Student: The target is the FAD assembly factor SdhE from Pseudomonadota.

Target sequence: MRREERSMLLWRCRRGARELDALLTPFTEQHYESMPTSQRAALGRLLKRQDPEILDWLFNRTRPDEPELGALIDAILEFKVKKKSQSPETE

Starting minibinder: PSLFDILISKFDESGGEPRIFRRLALRVIRKSRLSRRVKRMIRRALKRHRGSAKKALDYILEILQNNQ

Predicted complex (target, then binder):
Amino acid sequence: MRREERSMLLWRCRRGARELDALLTPFTEQHYESMPTSQRAALGRLLKRQDPEILDWLFNRTRPDEPELGALIDAILEFKVKKKSQSPETE
Amino acid sequence: PSLFDILISKFDESGGEPRIFRRLALRVIRKSRLSRRVKRMIRRALKRHRGSAKKALDYILEILQNNQ
Repeated sequence: MRREERSMLLWRCRRGARELDALLTPFTEQHYESMPTSQRAALGRLLKRQDPEILDWLFNRTRPDEPELGALIDAILEFKVKKKSQSPETE
Repeated sequence: PSLFDILISKFDESGGEPRIFRRLALRVIRKSRLSRRVKRMIRRALKRHRGSAKKALDYILEILQNNQ
């Protein structure tokens, strides 16, 4: 059932919003296998939220009320920074 | 491939068109080994969400996940 959970999560990453699809899909593809079960469940909850709410979190306009969703948003943002910064320079 | 993967591929084949997806999904479900109860739940989801293939598939995948 782990393979089916992964397929369902990846399906829910497909939002039709270019910014979200470009972050959520590759983040999930790269991190799913290493996530603890609680984080996979939190990802499922995050992906059930509406696009404007998720975007507000990703642009640091608001924070999720659940600590686990906040941790996921932070991980996604860290992934975004690392994906853009393929050079040896870091902040 | 899992039933999840098959249904997602049918959504892609349909191009997201609700009537095309519904026809493809019903064919897949009819041939599946799912219980009669689960097939009925899926058919209801397709009818309830006949305006959106995406919403219908969301519901169907959740039904499958919860009835494994």

Tutor: Every structure and binding outcome we discuss is a computational prediction, not a measurement.

Student: What happens when the binder gets F to R at position 4 and L to P at position 61?

Tutor: This candidate is a far poorer predicted binder, so the starting design remains our template. Binder F4 rests against target E4 and M8, and binder L61 against target M8 and W11. The candidate cannot be placed reliably. Arginine brings charge to a partly greasy patch and proline disrupts helices, so either could be responsible.

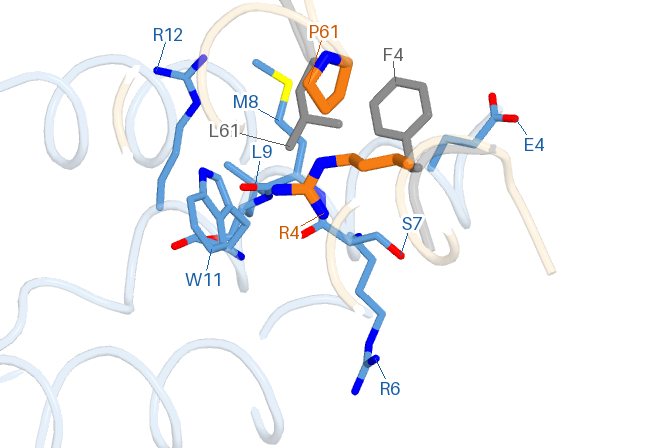
F to R at position 4 and L to P at position 61 are overlaid on the template's pose, with old side chains gray, new ones orange, and target residues, including E4, M8 and W11, blue. Dashes in these pictures mark polar contacts in a single prediction; only those that persist from model to model count as bonds in the text.

Student: How about D to E at position 5, D to S at position 12 and E to K at position 62?

Tutor: These mutations are expected to hurt badly. The template's D5 hydrogen-bonds to target S7, its D12 forms a salt bridge with target R14, and its E62 pairs with target R12 and K48. No dependable complex emerges, plausibly because one acid facing these basic residues is removed and another becomes positive.

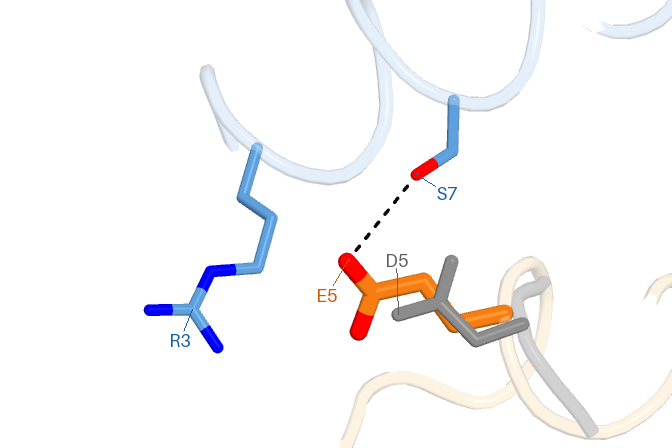
D to E at position 5 is shown with target R3 and S7.

Student: And D to T at position 12 with D to N at position 58?

Tutor: The candidate is predicted to bind much more weakly, and its placement is uncertain. Threonine lacks the charge to pair with target R14, while asparagine alters the group that hydrogen-bonds to target W11. Their effects cannot be separated.

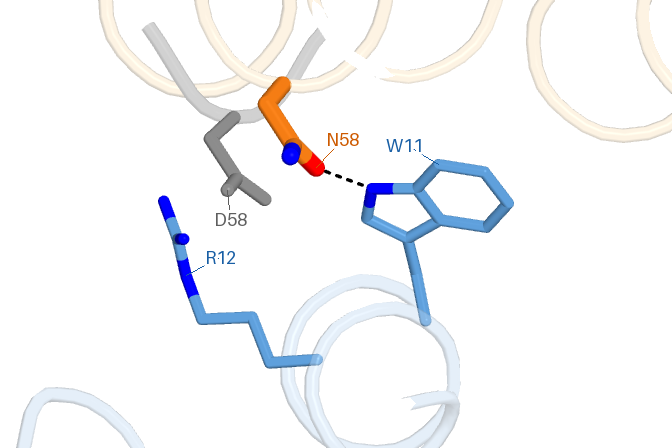
D to N at position 58 appears beside target W11 and R12.

Student: What of D to M at position 12, K to L at position 54 and Q to L at position 68?

Tutor: That is expected to be a much weaker binder, with no clear docking arrangement. Methionine cannot keep the bridge to target R14, and leucine replaces a lysine lying along target W11 and R15. The binder's terminal Q68 has no consistent contact to lose.

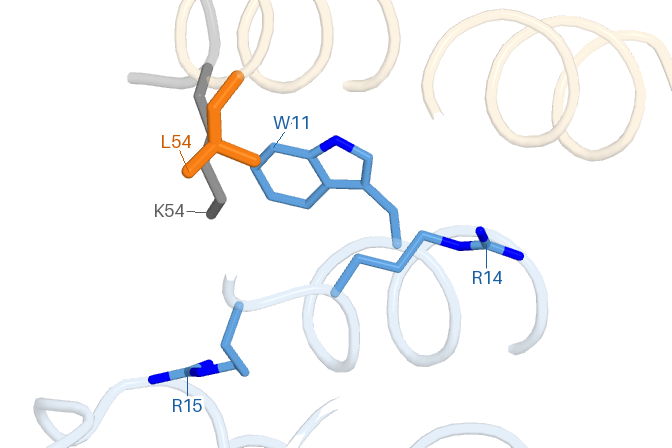
K to L at position 54 is drawn with target W11, R14 and R15.

Student: What about F to Y at position 4, K to R at position 54 and Q to S at position 65?

Tutor: This is a better predicted binder and becomes the template. Binder R54 lies against target W11 and hydrogen-bonds to the backbone of target R14, while binder D58 gains a salt bridge to target R12. Positions 4 and 65 keep their partners. Arginine's broad hydrogen-bonding tip may contribute, though no mutation is isolated.

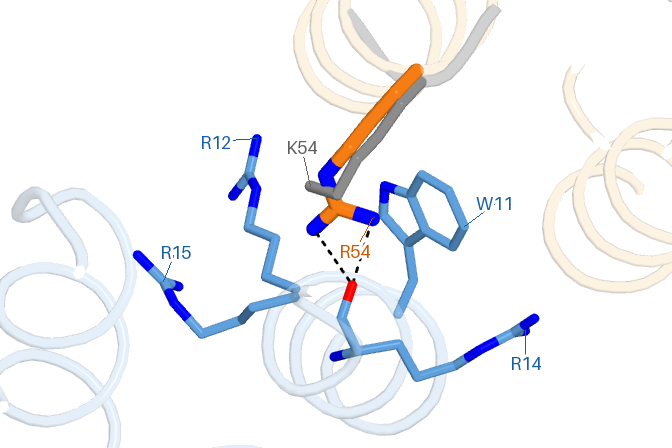
K to R at position 54 is shown among target W11, R12, R14 and R15.

Student: Then Y to F at position 4 with L to F at position 46?

Tutor: The modelled interaction gets weaker, so the template stays. Either ring at position 4 touches target E4 and M8, and position 46 has no regular target partner before or after. The contacts leave this unexplained.

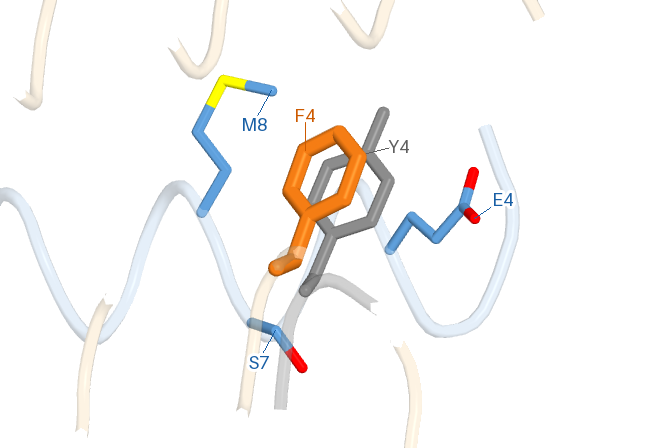
Y to F at position 4 appears with target E4, S7 and M8.

Student: How do D to E at position 12 and R to K at position 54 fare?

Tutor: They are expected to hurt greatly, leaving no trustworthy placement. Both preserve charge, which suggests that geometry matters where binder D12 meets the side chain of target R14, where binder R54 meets its backbone, or both.

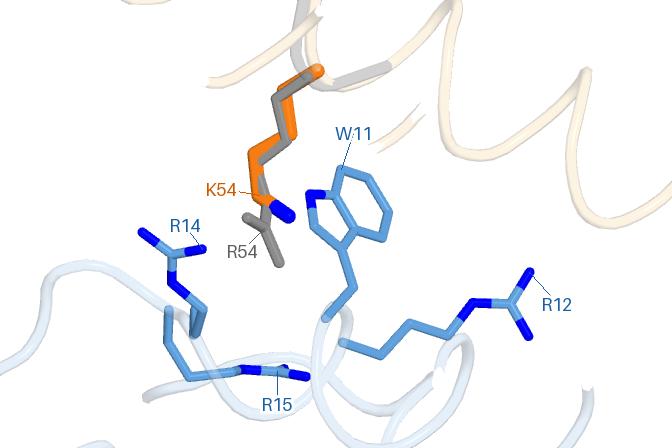
R to K at position 54 is drawn near target W11 and R14.

Student: And R to L at position 54 with S to A at position 65?

Tutor: Predicted binding is much weaker, and the complex is unresolved. Leucine's side chain cannot hydrogen-bond to the backbone of target R14, and alanine may offer target M8 less contact than serine does.

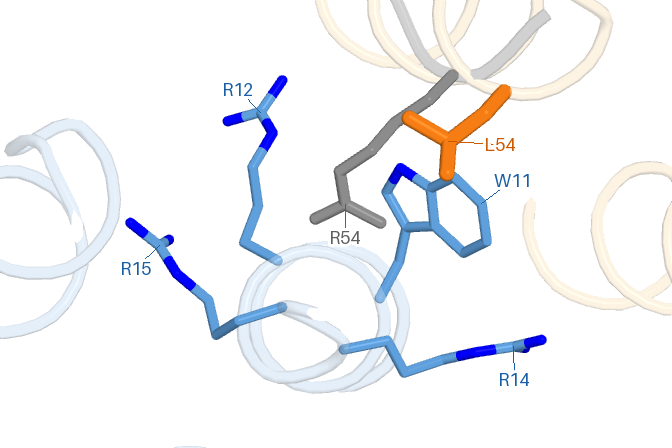
R to L at position 54 is shown beside target W11 and R14.

Student: What follows from D to T at position 5 and R to A at position 54?

Tutor: It is a far poorer predicted binder. Binder T5 only grazes target S7, where aspartate makes a hydrogen bond. Binder A54 still touches target W11 but loses the backbone bond to target R14. Both losses probably matter.

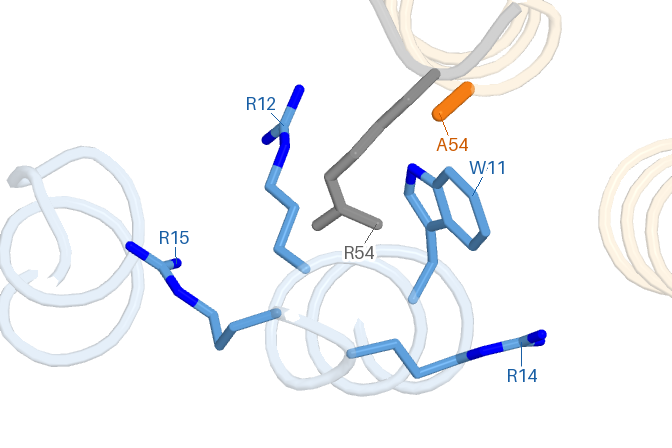
R to A at position 54 appears with target W11 and R14.

Student: How about D to T at position 58 and Y to E at position 59?

Tutor: The candidate is predicted to bind more tightly, and both mutations enter the template. Position 58 trades its salt bridge with target R12 for a hydrogen bond to target W11, and binder E62 gains contact with target M8. A small hydroxyl may suit the tryptophan's edge, though position 59, without steady target contact either way, could contribute indirectly.

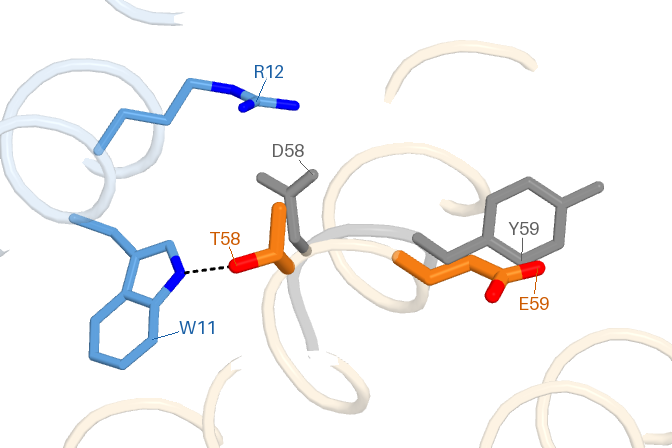
D to T at position 58 and Y to E at position 59 are shown with target W11 and R12.

Student: What about Y to R at position 4 and R to M at position 54?

Tutor: The modelled interaction gets far weaker, with no reliable arrangement. The binder gives up its ring against target E4 and M8, and methionine cannot reproduce arginine's hydrogen bond to the backbone of target R14.

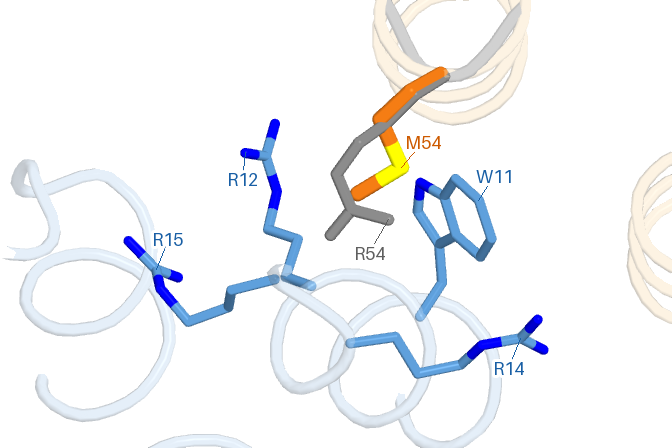
R to M at position 54 is overlaid on the template's pose near target W11, R14 and R15.

Student: And Y to N at position 4, D to E at position 12 and T to L at position 58?

Tutor: Together they are expected to hurt severely. Placement is uncertain, but the ring beside target M8 is gone, the acid facing target R14 is longer, and leucine has no hydroxyl for target W11.

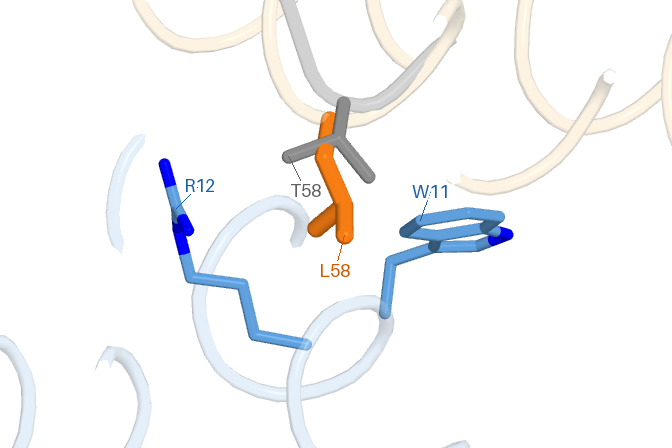
T to L at position 58 is drawn with target W11 and R12.

Student: What do D to E at position 5 and L to I at position 57 do?

Tutor: They make a much poorer predicted binder. Binder E5 retains the template's salt bridge to target R3 but loses the hydrogen bond to target S7, perhaps by overreaching. Binder I57 still meets target W11, although its branching may suit the helix less well.

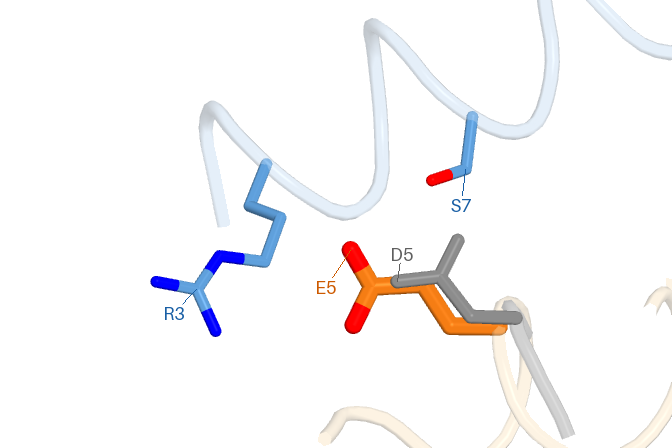
D to E at position 5 appears near target R3 and S7.

Student: Then D to E at position 12 with T to Y at position 58?

Tutor: This is expected to be a far weaker binder, and it finds no convincing placement. Tyrosine may crowd target W11 where threonine hydrogen-bonds, or the longer acid may misalign the bridge to target R14.

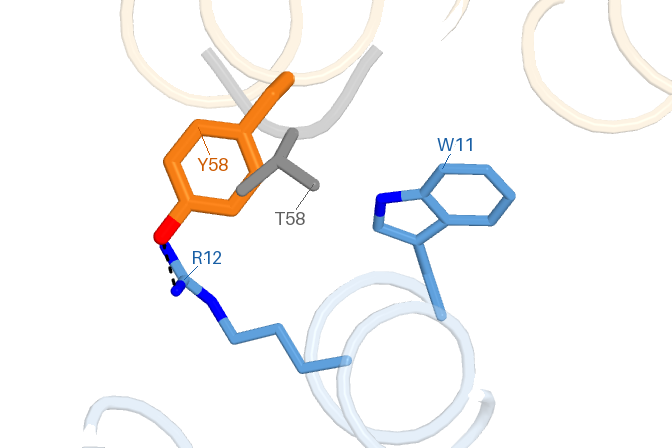
T to Y at position 58 is shown beside target W11 and R12.

Student: How about F to Y at position 11 and S to M at position 65?

Tutor: The pair is expected to help and joins the template. Binder Y11 keeps the aromatic contact with target W11, while binder M65 settles against target M8, which serine only brushes. Fuller hydrophobic contact is a plausible reason, though tyrosine may share the credit.

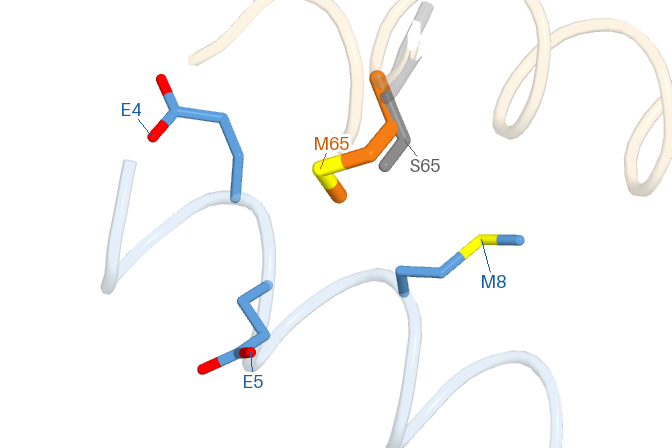
S to M at position 65 is drawn with target E4, E5 and M8.

Student: What of S to D at position 2, L to I at position 57 and L to F at position 61?

Tutor: The candidate is predicted to bind far more weakly. Binder S2 touches target E4, whereas aspartate touches target R3 and puts a like charge near E4, probably causing repulsion. Positions 57 and 61 keep their partners, though their new shapes may fit target W11 less well.

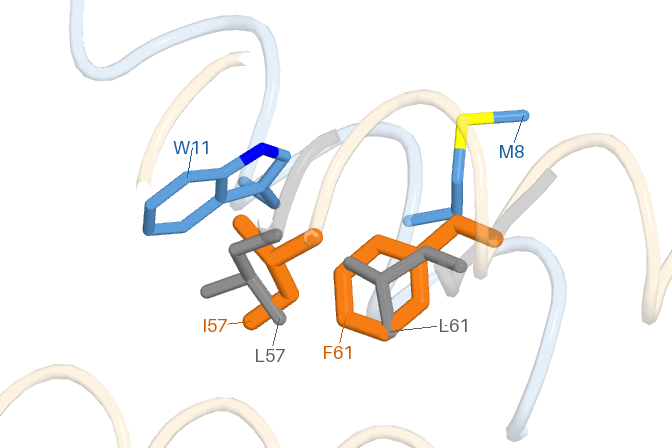
L to F at position 61 and L to I at position 57 appear with target M8 and W11.

Student: And L to V at position 64 with M to F at position 65?

Tutor: The modelled interaction becomes much weaker. Binder F65 touches target E5 as well as M8, and target M8 gains contact with binder Y4 while losing binder E62. Position 64 has no consistent target contact. The cause is unclear: the rigid ring may fit poorly, or valine may unsettle the helix.

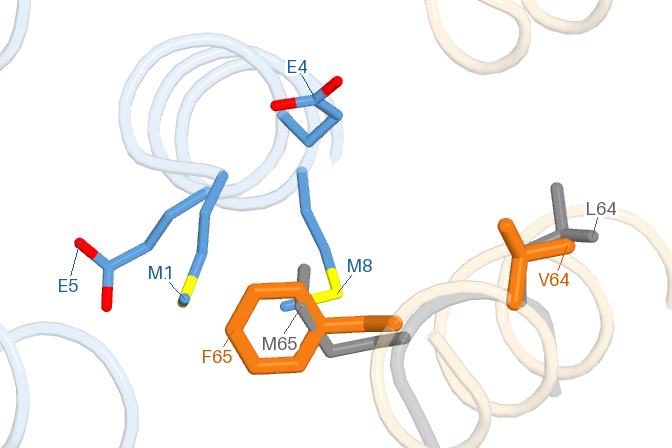
M to F at position 65 and L to V at position 64 are shown with target M1, E4, E5 and M8.

Student: What about I to V at position 8, R to K at position 54 and L to F at position 57?

Tutor: That is a much poorer predicted binder. All three still touch target W11, but position 8 loses target S7, and position 54 its backbone bond to target R14. Binder Y4 shifts from target E4 to S7, and binder D5 loses its hydrogen bond, suggesting a wider disturbance.

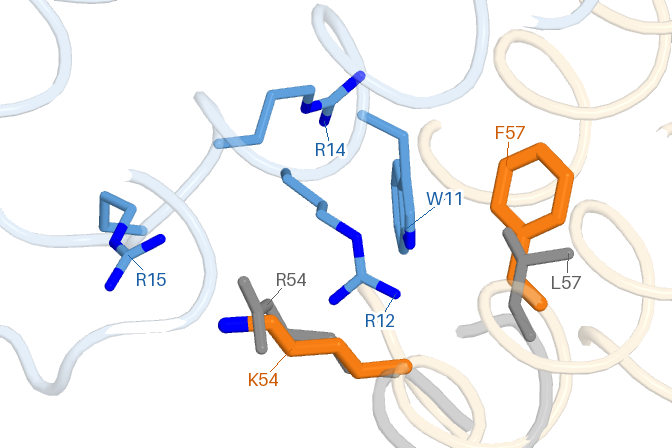
R to K at position 54 and L to F at position 57 appear near target W11 and R14.

Student: Which design comes out best?

Tutor: The current template, a far better predicted binder than the start, with a confidently modelled interface. It carries Y4, Y11, R54, T58, E59 and M65.

Its sequence is: PSLYDILISKYDESGGEPRIFRRLALRVIRKSRLSRRVKRMIRRALKRHRGSARKALTEILEILMNNQ

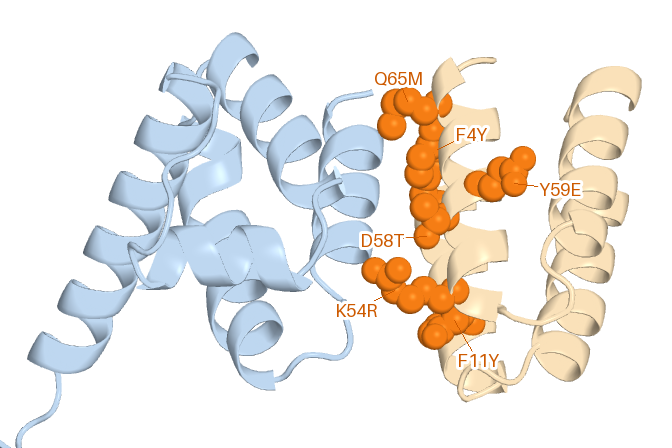
The whole final complex shows the target in pale blue and the binder in pale orange, with side chains that differ from the start as orange spheres.

Student: What does this target want from a binder?

Tutor: The predictions favor a snug, largely hydrophobic cover from the binder's first and fourth helices: I8, Y11, L57 and L61 around target W11, L61 and flexible M65 against target M8, and an aromatic Y4 beside target E4.

Around that, they favor polar groups with the appropriate reach. These are short acids at position 5 for target R3 and S7 and at 12 for target R14, glutamate at 62 for target R12, arginine at 54 for the backbone of target R14, and a small hydroxyl at 58 for target W11.

They argue against removing or lengthening those short acids, replacing binder R54, adding bulk at 58, reshaping the leucines at 57 and 61, putting proline in a helix, or placing an acid beside target E4. Since every candidate combines mutations, each single-position preference remains an inference.